Designing a minibinder against a DUF6950 domain-containing protein

The site on this target, a DUF6950 domain-containing protein from Paracoccaceae, posed a problem of mixed chemistry. Nonpolar side chains from a helix and neighbouring strands lay among charged and amide groups, so a binder had to cover greasy surface while accommodating groups that are costly to strip of water. All structures and binding outcomes described here were computed, and none came from an experiment.

Target sequence: MDRRPDWRARLVDYIGEWQPKPFAYGTADCWIFAMGAAEAVTGVDYIGTARGYADREAGLAAIREATGRKSHVDFVYRTFGKLPSIWHAMPGDIATLDAHDGIGLGVVQGEMIFALSEHDGLMLVPLEQARSVYAVGEKNRT

Starting binder, 63 residues: MNKEKKLYFAAKKFLKKKDPDIKDSDLEYIFYTALLDAGDSGISEDEFLEKVEHYYNKFVKKQ

Predicted starting complex, target first:
């Protein structure tokens, strides 16, 4: 898959749309945020029917049903190329992060990651907190 | 380290002058969105601060 030529403008608009959004499973959670950002960058719909669920367990079940993968993290691992280190990440790449209920997803920008918090909505955390990072798009990354 | 950090301090100074009570979370959100928009375009600090002002108006004043 390749990045769209206008990926930067699309990602900027996407991040701006998320600025006011409170956390909500199935509409505004880390899966929806990160996969929507990937769609802004590539034009591919990664979410499909894995939306509209009421809680974490229902979300994992919806992801399994829609994608055939065991979890959101498994889907990311199988869909995007893992980078050899966090320092290779570029804007729009996906990061995995520790969260209290498991592993969350975020979107890399600069030395930071846009990450969704249940309490504070979309916020920035340092890139050093990433467990691993995954390339969104193989071409047009520069 | 240093170009991103330099731009951050410039943005912080600009935004604090414009809105002394700006929340740190909003400041970071504005900065990193403006930085994403600018990319590696080679724009001047003044041009970057125009983007910072644009996103401040969009995220804070239009709330």
């Amino acid at each position: 898959m390749d990045r769209r030529p206008d990926w930067r403008a699309r990602l900027v608009d996407y991040i701006g749309e998320w600025q006011p959004k409170p956390f909500a499973y199935g509409t505004a959670d880390c899966w929806i945020f990160a996969m929507g950002a990937a769609e802004a960058v590539t034009g591919v719909d990664y979410i499909g029917t894995a939306r509209g669920y009421a809680d974490r367990e229902a979300g994992l079940a919806a992801i399994r049903e829609a994608t055939g993968r065991k979890s959101h993290v498994d889907f990311v691992y199988r869909t995007f190329g893992k980078l050899p280190s966090i320092w290779h990440a570029m804007p729009g790449d996906i990061a995995t992060l520790d969260a209290h209920d498991g592993i969350g997803l975020g979107v890399v920008q600069g030395e930071m990651i846009f990450a969704l918090s249940e309490h504070d909505g979309l916020m920035l955390v340092p890139l050093e907190q990433a467990r691993s990072v995954y390339a969104v798009g193989e071409k047009n990354r520069t | 380290m240093n170009k991103e950090k330099k731009l951050y301090f410039a943005a912080k100074k600009f935004l604090k002058k414009k809105d002394p009570d700006i929340k740190d979370s909003d400041l970071e959100y504005i900065f990193y969105t403006a930085l994403l928009d600018a990319g590696d375009s080679g724009i001047s600090e003044d041009e970057f601060l125009e983007k910072v002002e644009h996103y401040y108006n969009k995220f804070v004043k239009k709330q």

The target's helix presented Arg8, Leu11, Val12, Ile15, Gly16 and Gln19, its strands Met112, Phe114, Leu122 and Leu124, and its loops Pro91, Gln109 and Glu111. The binder met them mainly with its second and third helices. Each mutant carried one swap and was compared with the template, the best design up to that point.

1. L35I altered Leu35, in the binder's second helix, which only grazed target Gln109. The mutant was predicted to bind more weakly. Isoleucine made the same marginal contact, but the surroundings shifted: binder Tyr32 left target Phe114 and engaged Glu111, binder Glu4 lost its hydrogen bond to the target backbone, and binder Leu36 came off Gln109. A side chain branched at the beta carbon may have sat less comfortably in this helix.

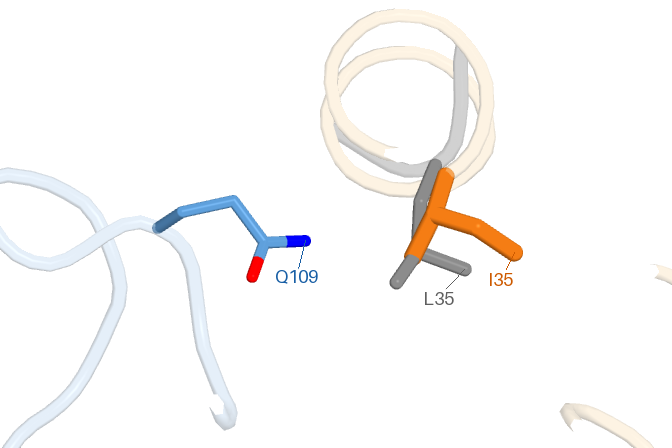
The L35I swap beside target Gln109, with the old side chain gray, the new one orange and target residues blue. Each close-up shows one of several predicted models, with close polar atoms joined by dashes; the description keeps to bonds found in a majority of the models.

2. E28F replaced a second-helix glutamate that brushed target Leu124. Predicted binding was much weaker. The phenyl ring scarcely reached Leu124 either, so the contacts did not explain a loss of this size.

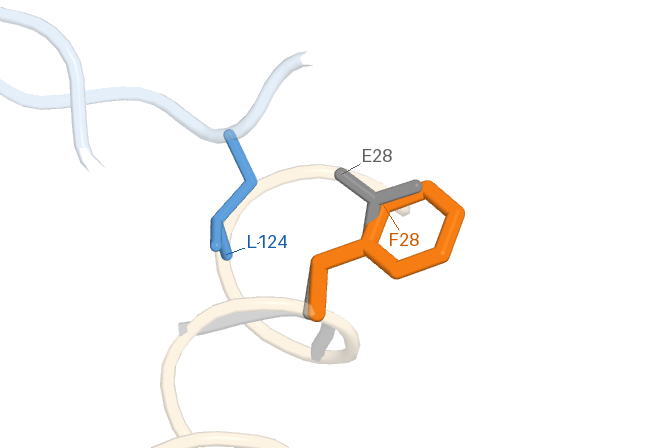
The E28F swap and target Leu124.

3. F59Y added a hydroxyl to Phe59, which lay in the third helix against target Gly16 and Gln19. This mutant was predicted to bind more weakly. Tyrosine kept both contacts but formed no hydrogen bond to the target. Glycine leaves a helix surface open to the close approach of a ring, and an unpaired hydroxyl may have been a burden in such close quarters.

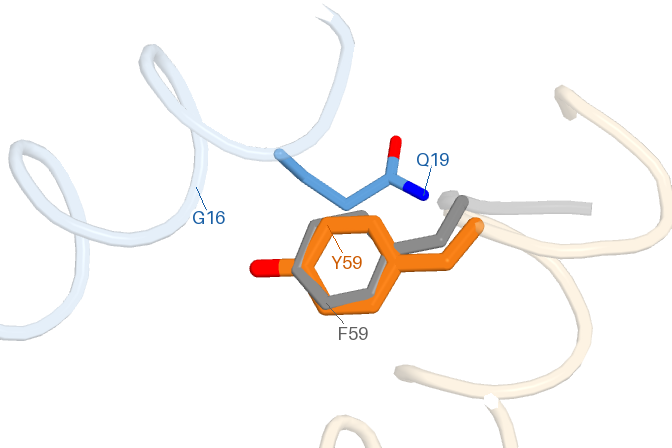
F59Y shown with target Gly16 and Gln19.

4. Y29S removed a second-helix ring that rested on target Ile15, Gln19, Phe114 and Leu122 and hydrogen-bonded to the backbone of Ile15 and Gln19. Predicted binding was essentially unchanged. Serine made only glancing contact with target Gln19, Leu122 and Leu124. Tyrosine's many contacts thus seemed to yield little net benefit, perhaps because they were offset by the cost of burying its hydroxyl.

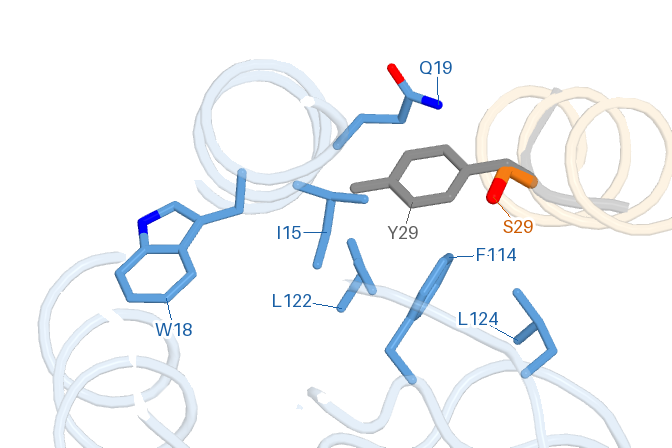
Y29S among target Ile15, Gln19, Phe114, Leu122 and Leu124.

5. L36S shortened Leu36 of the second helix, whose side chain lay against target Leu11, Val12 and Gln109 and whose backbone hydrogen-bonded to target Arg8. The mutant was predicted to bind far more weakly. No reliable bound arrangement emerged, so serine's contacts could not be assigned. Leucine had probably served as a hydrophobic anchor that a small polar residue could not replace.

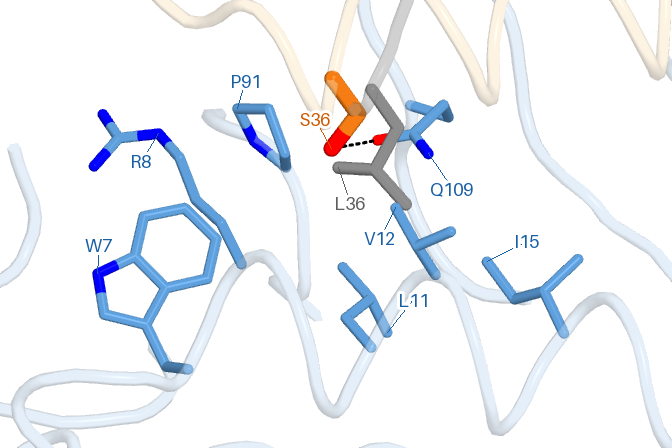
L36S with target Arg8, Leu11, Val12 and Gln109.

6. Q63L changed the binder's last residue, a glutamine with no persistent target contact. The prediction showed no appreciable change in binding. Leucine also stayed clear of the target, leaving its added hydrophobicity with nothing to cover.

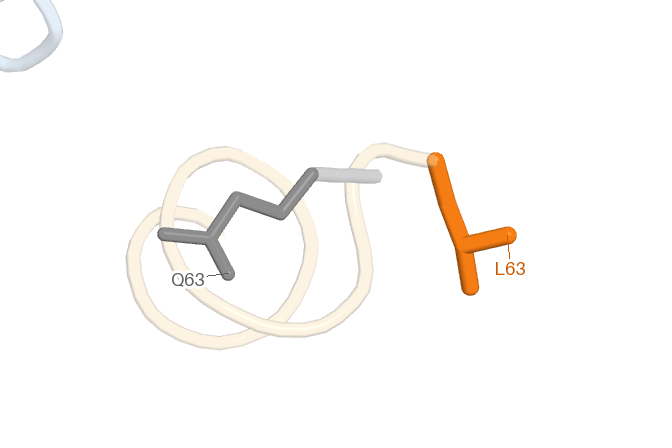
Q63L, with the old binder laid onto the new pose and no target residue near enough to draw.

7. Y29F removed just the hydroxyl from Tyr29, the residue that hydrogen-bonded to the backbone of target Ile15 and Gln19 and lay against Phe114 and Leu122. The mutant was predicted to bind more tightly and became the template. Phenylalanine gave up the hydrogen bonding but still packed against all these residues, although binder Tyr32 slipped off Phe114. Together with the neutral serine swap, this suggested that the ring was useful and that the hydroxyl cost more in lost hydration than its bonding repaid.

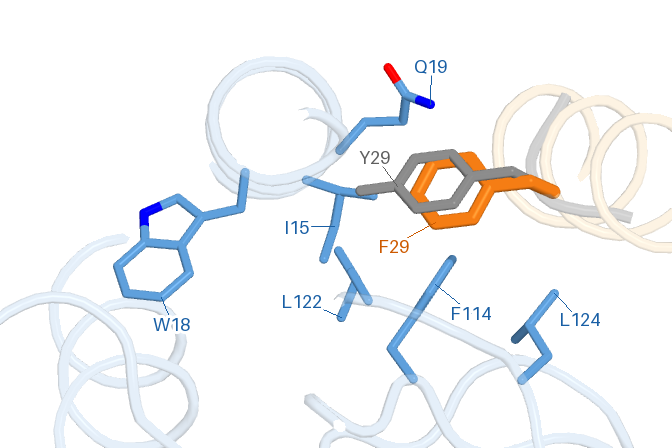
Y29F among target Ile15, Gln19, Phe114 and Leu122.

8. D40I acted on a binder loop, where Asp40 lightly touched target Arg8. Weaker binding was predicted. Isoleucine found no lasting contact with the target. A branched nonpolar residue may have been poorly suited to the loop's shape or to the polar surroundings of the arginine.

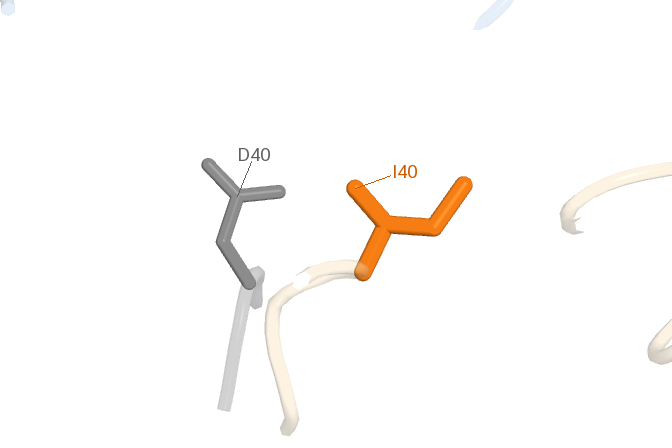
D40I, with no target residue close enough to be shown.

9. D37T exchanged Asp37, which rested on target Val12 from the second helix, for threonine. The mutant was predicted to bind much more weakly. Threonine still touched Val12, but binder Leu36 moved from target Gln109 to Pro91, and binder Glu4 let go of target Glu111. Beta branching next to Leu36 may have disturbed the seating of the helix, though the lost charge could also have mattered.

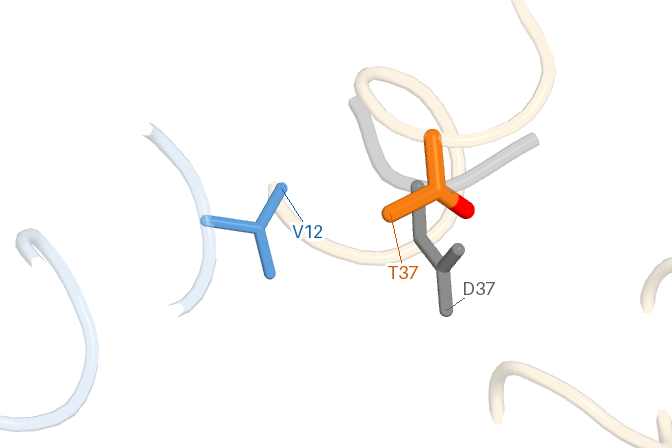
D37T next to target Val12.

10. Y55N took away a third-helix ring that also lay on target Val12. Predicted binding fell sharply. Asparagine made no stable target contact, and binder Phe59 shifted from target Gln19 toward Val12. Binder Glu4 and Tyr32 lost their hydrogen bonds to target Glu111 and Gln109, respectively. New polar links, a hydrogen bond from binder Asp26 to target Gln19 and a salt bridge from binder Lys58 to target Asp13, did not compensate. The tyrosine had probably both covered the valine and braced the binder's helices.

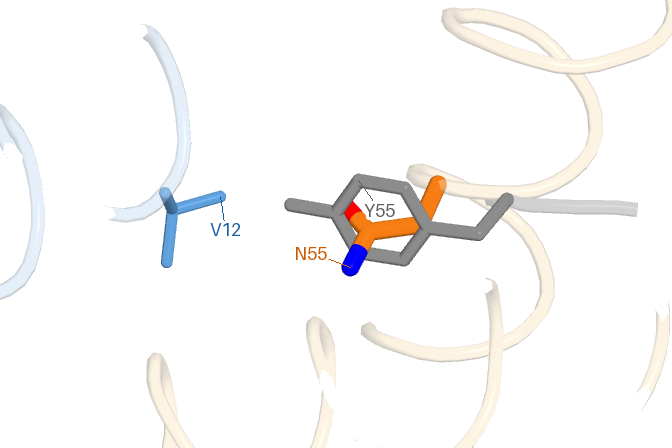
Y55N and target Val12.

11. E4Y replaced Glu4 in the first helix, which packed against target Glu111 and hydrogen-bonded to its backbone while bringing like charges close together. The mutant was predicted to bind about as well as the template. Tyrosine did not settle on the target, and elsewhere binder Lys58 reached target Gly16. Relief from repulsion may have roughly cancelled the loss of the glutamate's contacts.

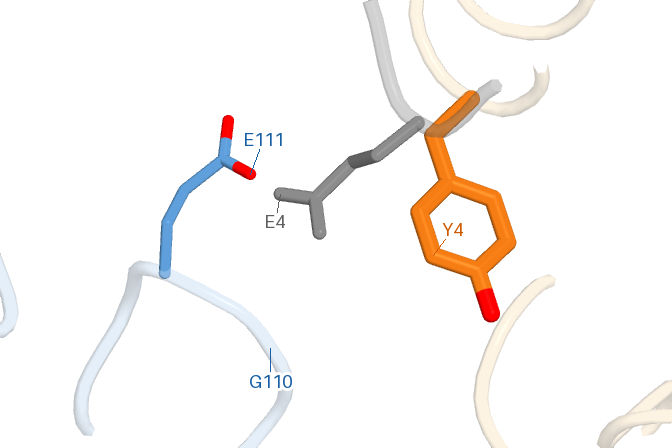
E4Y near target Gly110 and Glu111.

12. L36H put an imidazole in place of the leucine that packed against target Leu11 and Val12, with its backbone bonded to Arg8. Far weaker binding was predicted. As with serine, the complex had no dependable pose. Histidine has ample bulk, so the position appeared to need leucine's nonpolar character or shape as well as its size.

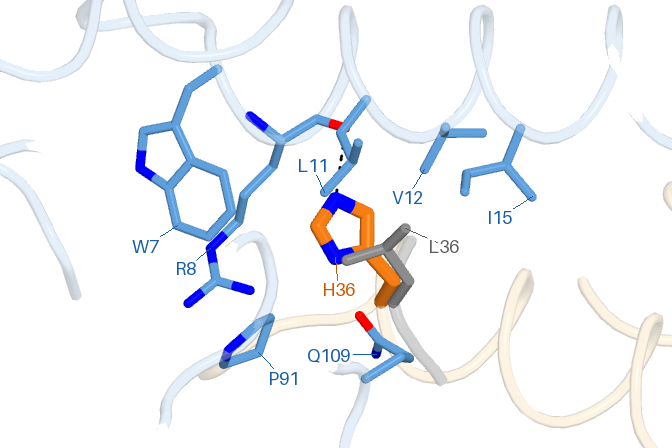
L36H with target Arg8, Leu11, Val12 and Gln109.

13. D37E lengthened the aspartate on target Val12 by a methylene group. Predicted binding held level. Glutamate preserved the Val12 contact. Unlike threonine, it retained the negative charge and had no beta branch, and either feature could account for its being tolerated.

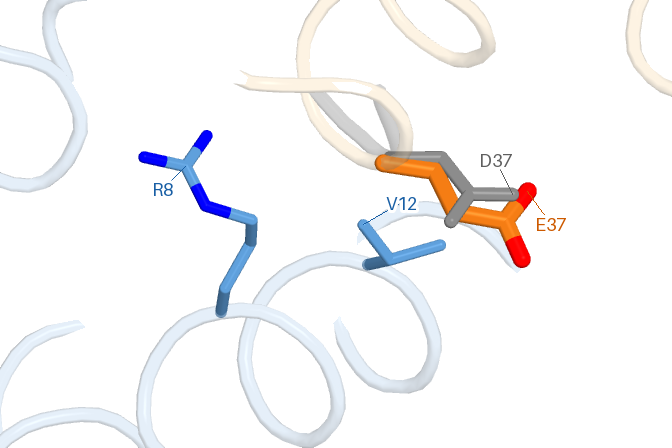
D37E beside target Arg8 and Val12.

14. D40N neutralized the loop aspartate that skimmed target Arg8. This made little difference to predicted binding. Asparagine maintained the same faint contact. The charge therefore seemed dispensable, and the earlier loss with isoleucine more likely reflected shape or polarity.

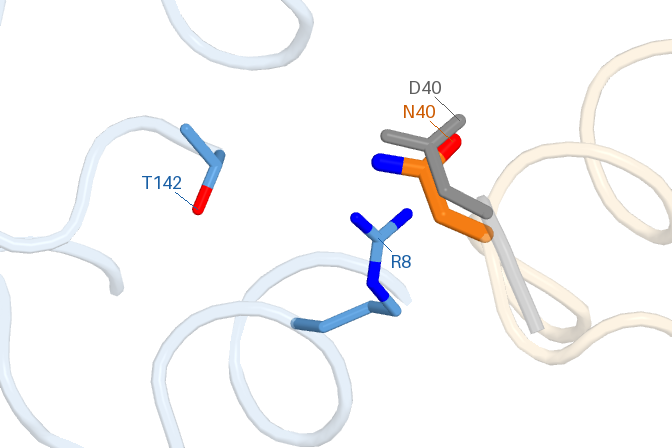
D40N with target Arg8 and Thr142.

15. E4R reversed the charge of Glu4, which sat against the likewise negative target Glu111 and bonded to its backbone. Tighter binding was predicted, and the mutant, carrying Y29F/E4R, became the template. Arginine formed a salt bridge with Glu111. Binder Tyr32 also packed against and hydrogen-bonded to that glutamate, and binder Phe29 reached target Leu124, while binder Leu36 left target Gln109. Since tyrosine had removed the repulsion without benefit, the gain probably came from supplying an opposite charge.

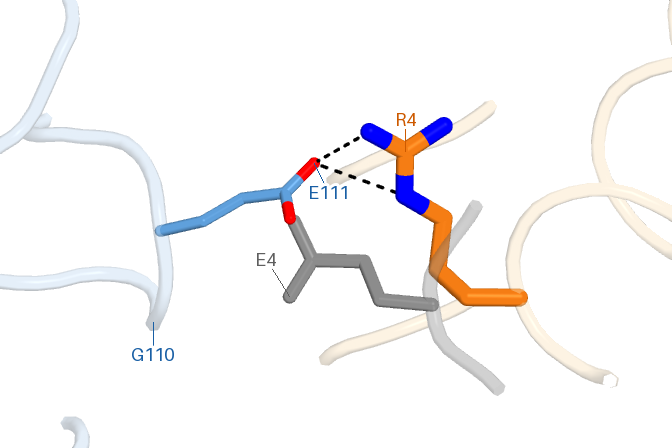
E4R near target Gly110 and Glu111.

16. S44T added a methyl group to a loop serine that had no regular contact with the target. Predicted binding stayed much the same. Threonine remained outside the interface too, as might be expected of a conservative swap away from the site.

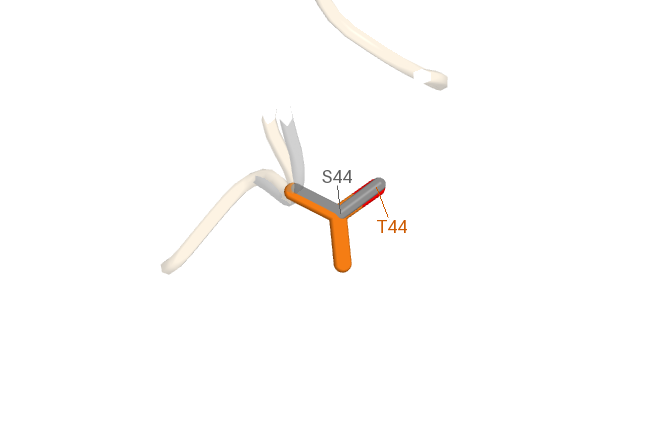
S44T, with no target residue within drawing distance.

17. E28F was made again on the current template, where Glu28 grazed target Met112 and Leu124. The mutant was predicted to bind more weakly. This time the ring did pack against Leu124, but binder Phe29 lost its own contact there, and binder Leu36 traded target Phe114 for Gln109. The new ring may simply have competed with its neighbour, although that would not explain the earlier loss with this swap.

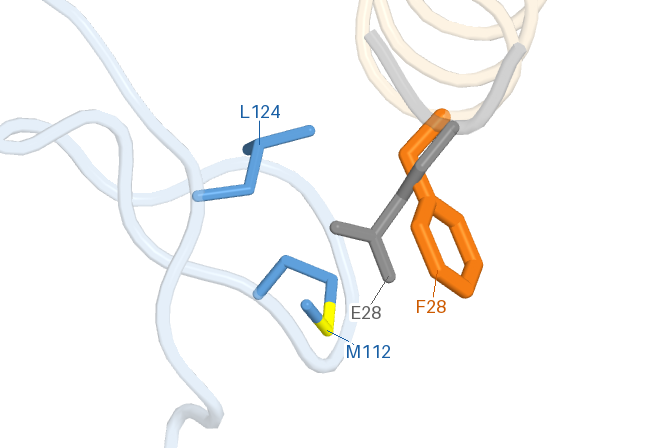
E28F with target Met112 and Leu124.

18. F59W enlarged the third-helix ring lying on target Gly16 and Gln19. Predicted binding was far weaker. Tryptophan retained both contacts and even hydrogen-bonded to the Gly16 backbone, but binder Lys62 lost its hydrogen bond to Gln19. The indole was probably too bulky for this close approach, and its new bond did not make up for the poorer fit.

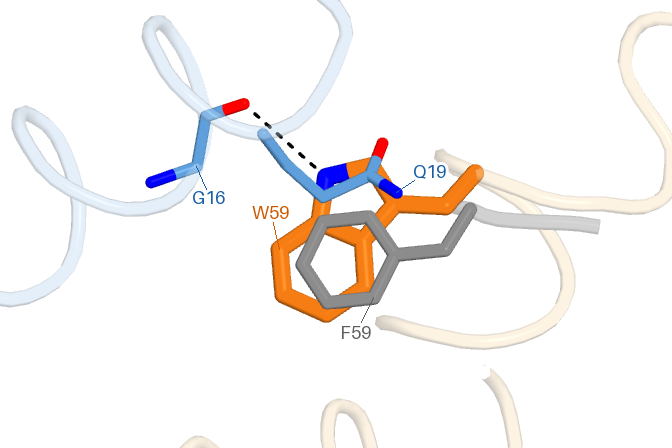
F59W against target Gly16 and Gln19.

19. F59Y was also repeated on the current template, where Phe59 still covered target Gly16 and Gln19. The mutant was predicted to bind more weakly. Tyrosine held only Gly16, and binder Phe29, Leu36 and Asp37 lost contact with target Leu124, Phe114 and Val12, respectively. As with tryptophan, a larger and more polar ring seemed to unsettle a snug fit.

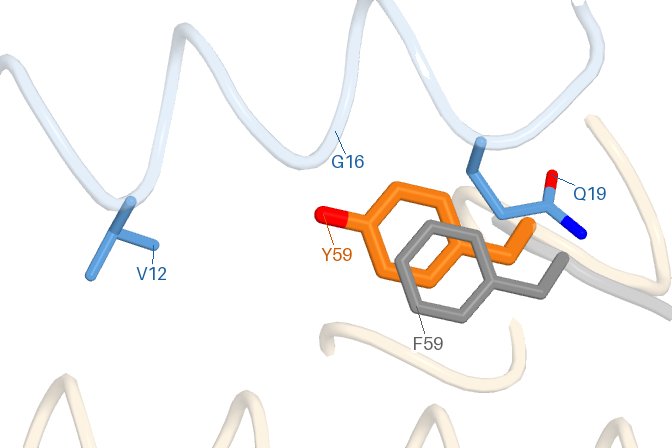
F59Y with target Val12, Gly16 and Gln19.

The best design overall was Y29F/E4R. It was predicted to bind far more tightly than the starting binder, and its interface was modelled with confidence.

Final binder: MNKRKKLYFAAKKFLKKKDPDIKDSDLEFIFYTALLDAGDSGISEDEFLEKVEHYYNKFVKKQ

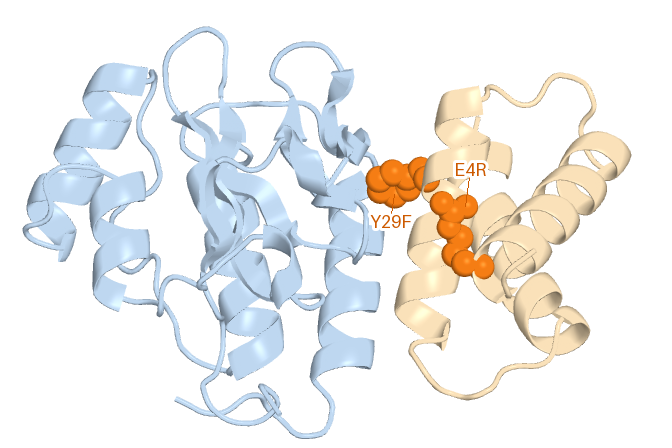
The whole final complex, with the target pale blue, the binder pale orange and the side chains that differ from the start as orange spheres.

For this target, the predictions favored a closely fitted nonpolar centre with a complementary charge at its edge. Binder position 36 called for leucine, which finally lay against target Leu11, Val12, Pro91 and Phe114, with its backbone bonded to Arg8. Position 29 did best with phenylalanine across target Ile15, Gln19, Phe114, Leu122 and Leu124. Position 55 favored its tyrosine over target Val12, position 59 a plain phenyl ring over target Gly16 and Gln19, and position 4 an arginine paired with target Glu111. Binder Tyr32, which spanned target Gln109, Glu111, Met112 and Leu124, was never varied, and neither were binder Lys58 and Lys62, so their importance remained untested.

Around these residues, the predictions accepted either acidic side chain at binder position 37 and aspartate or asparagine at 40, and were indifferent to the swaps at 44 and 63. They disfavored polar replacements at 36, a small amide at 55, larger or more polar rings at 59, phenylalanine at 28, and the beta-branched residues tried at 35, 37 and 40. An extra hydrogen bond or hydrophobic group was no guarantee of tighter predicted binding, and seemed worth having only where it left the neighbouring packing intact.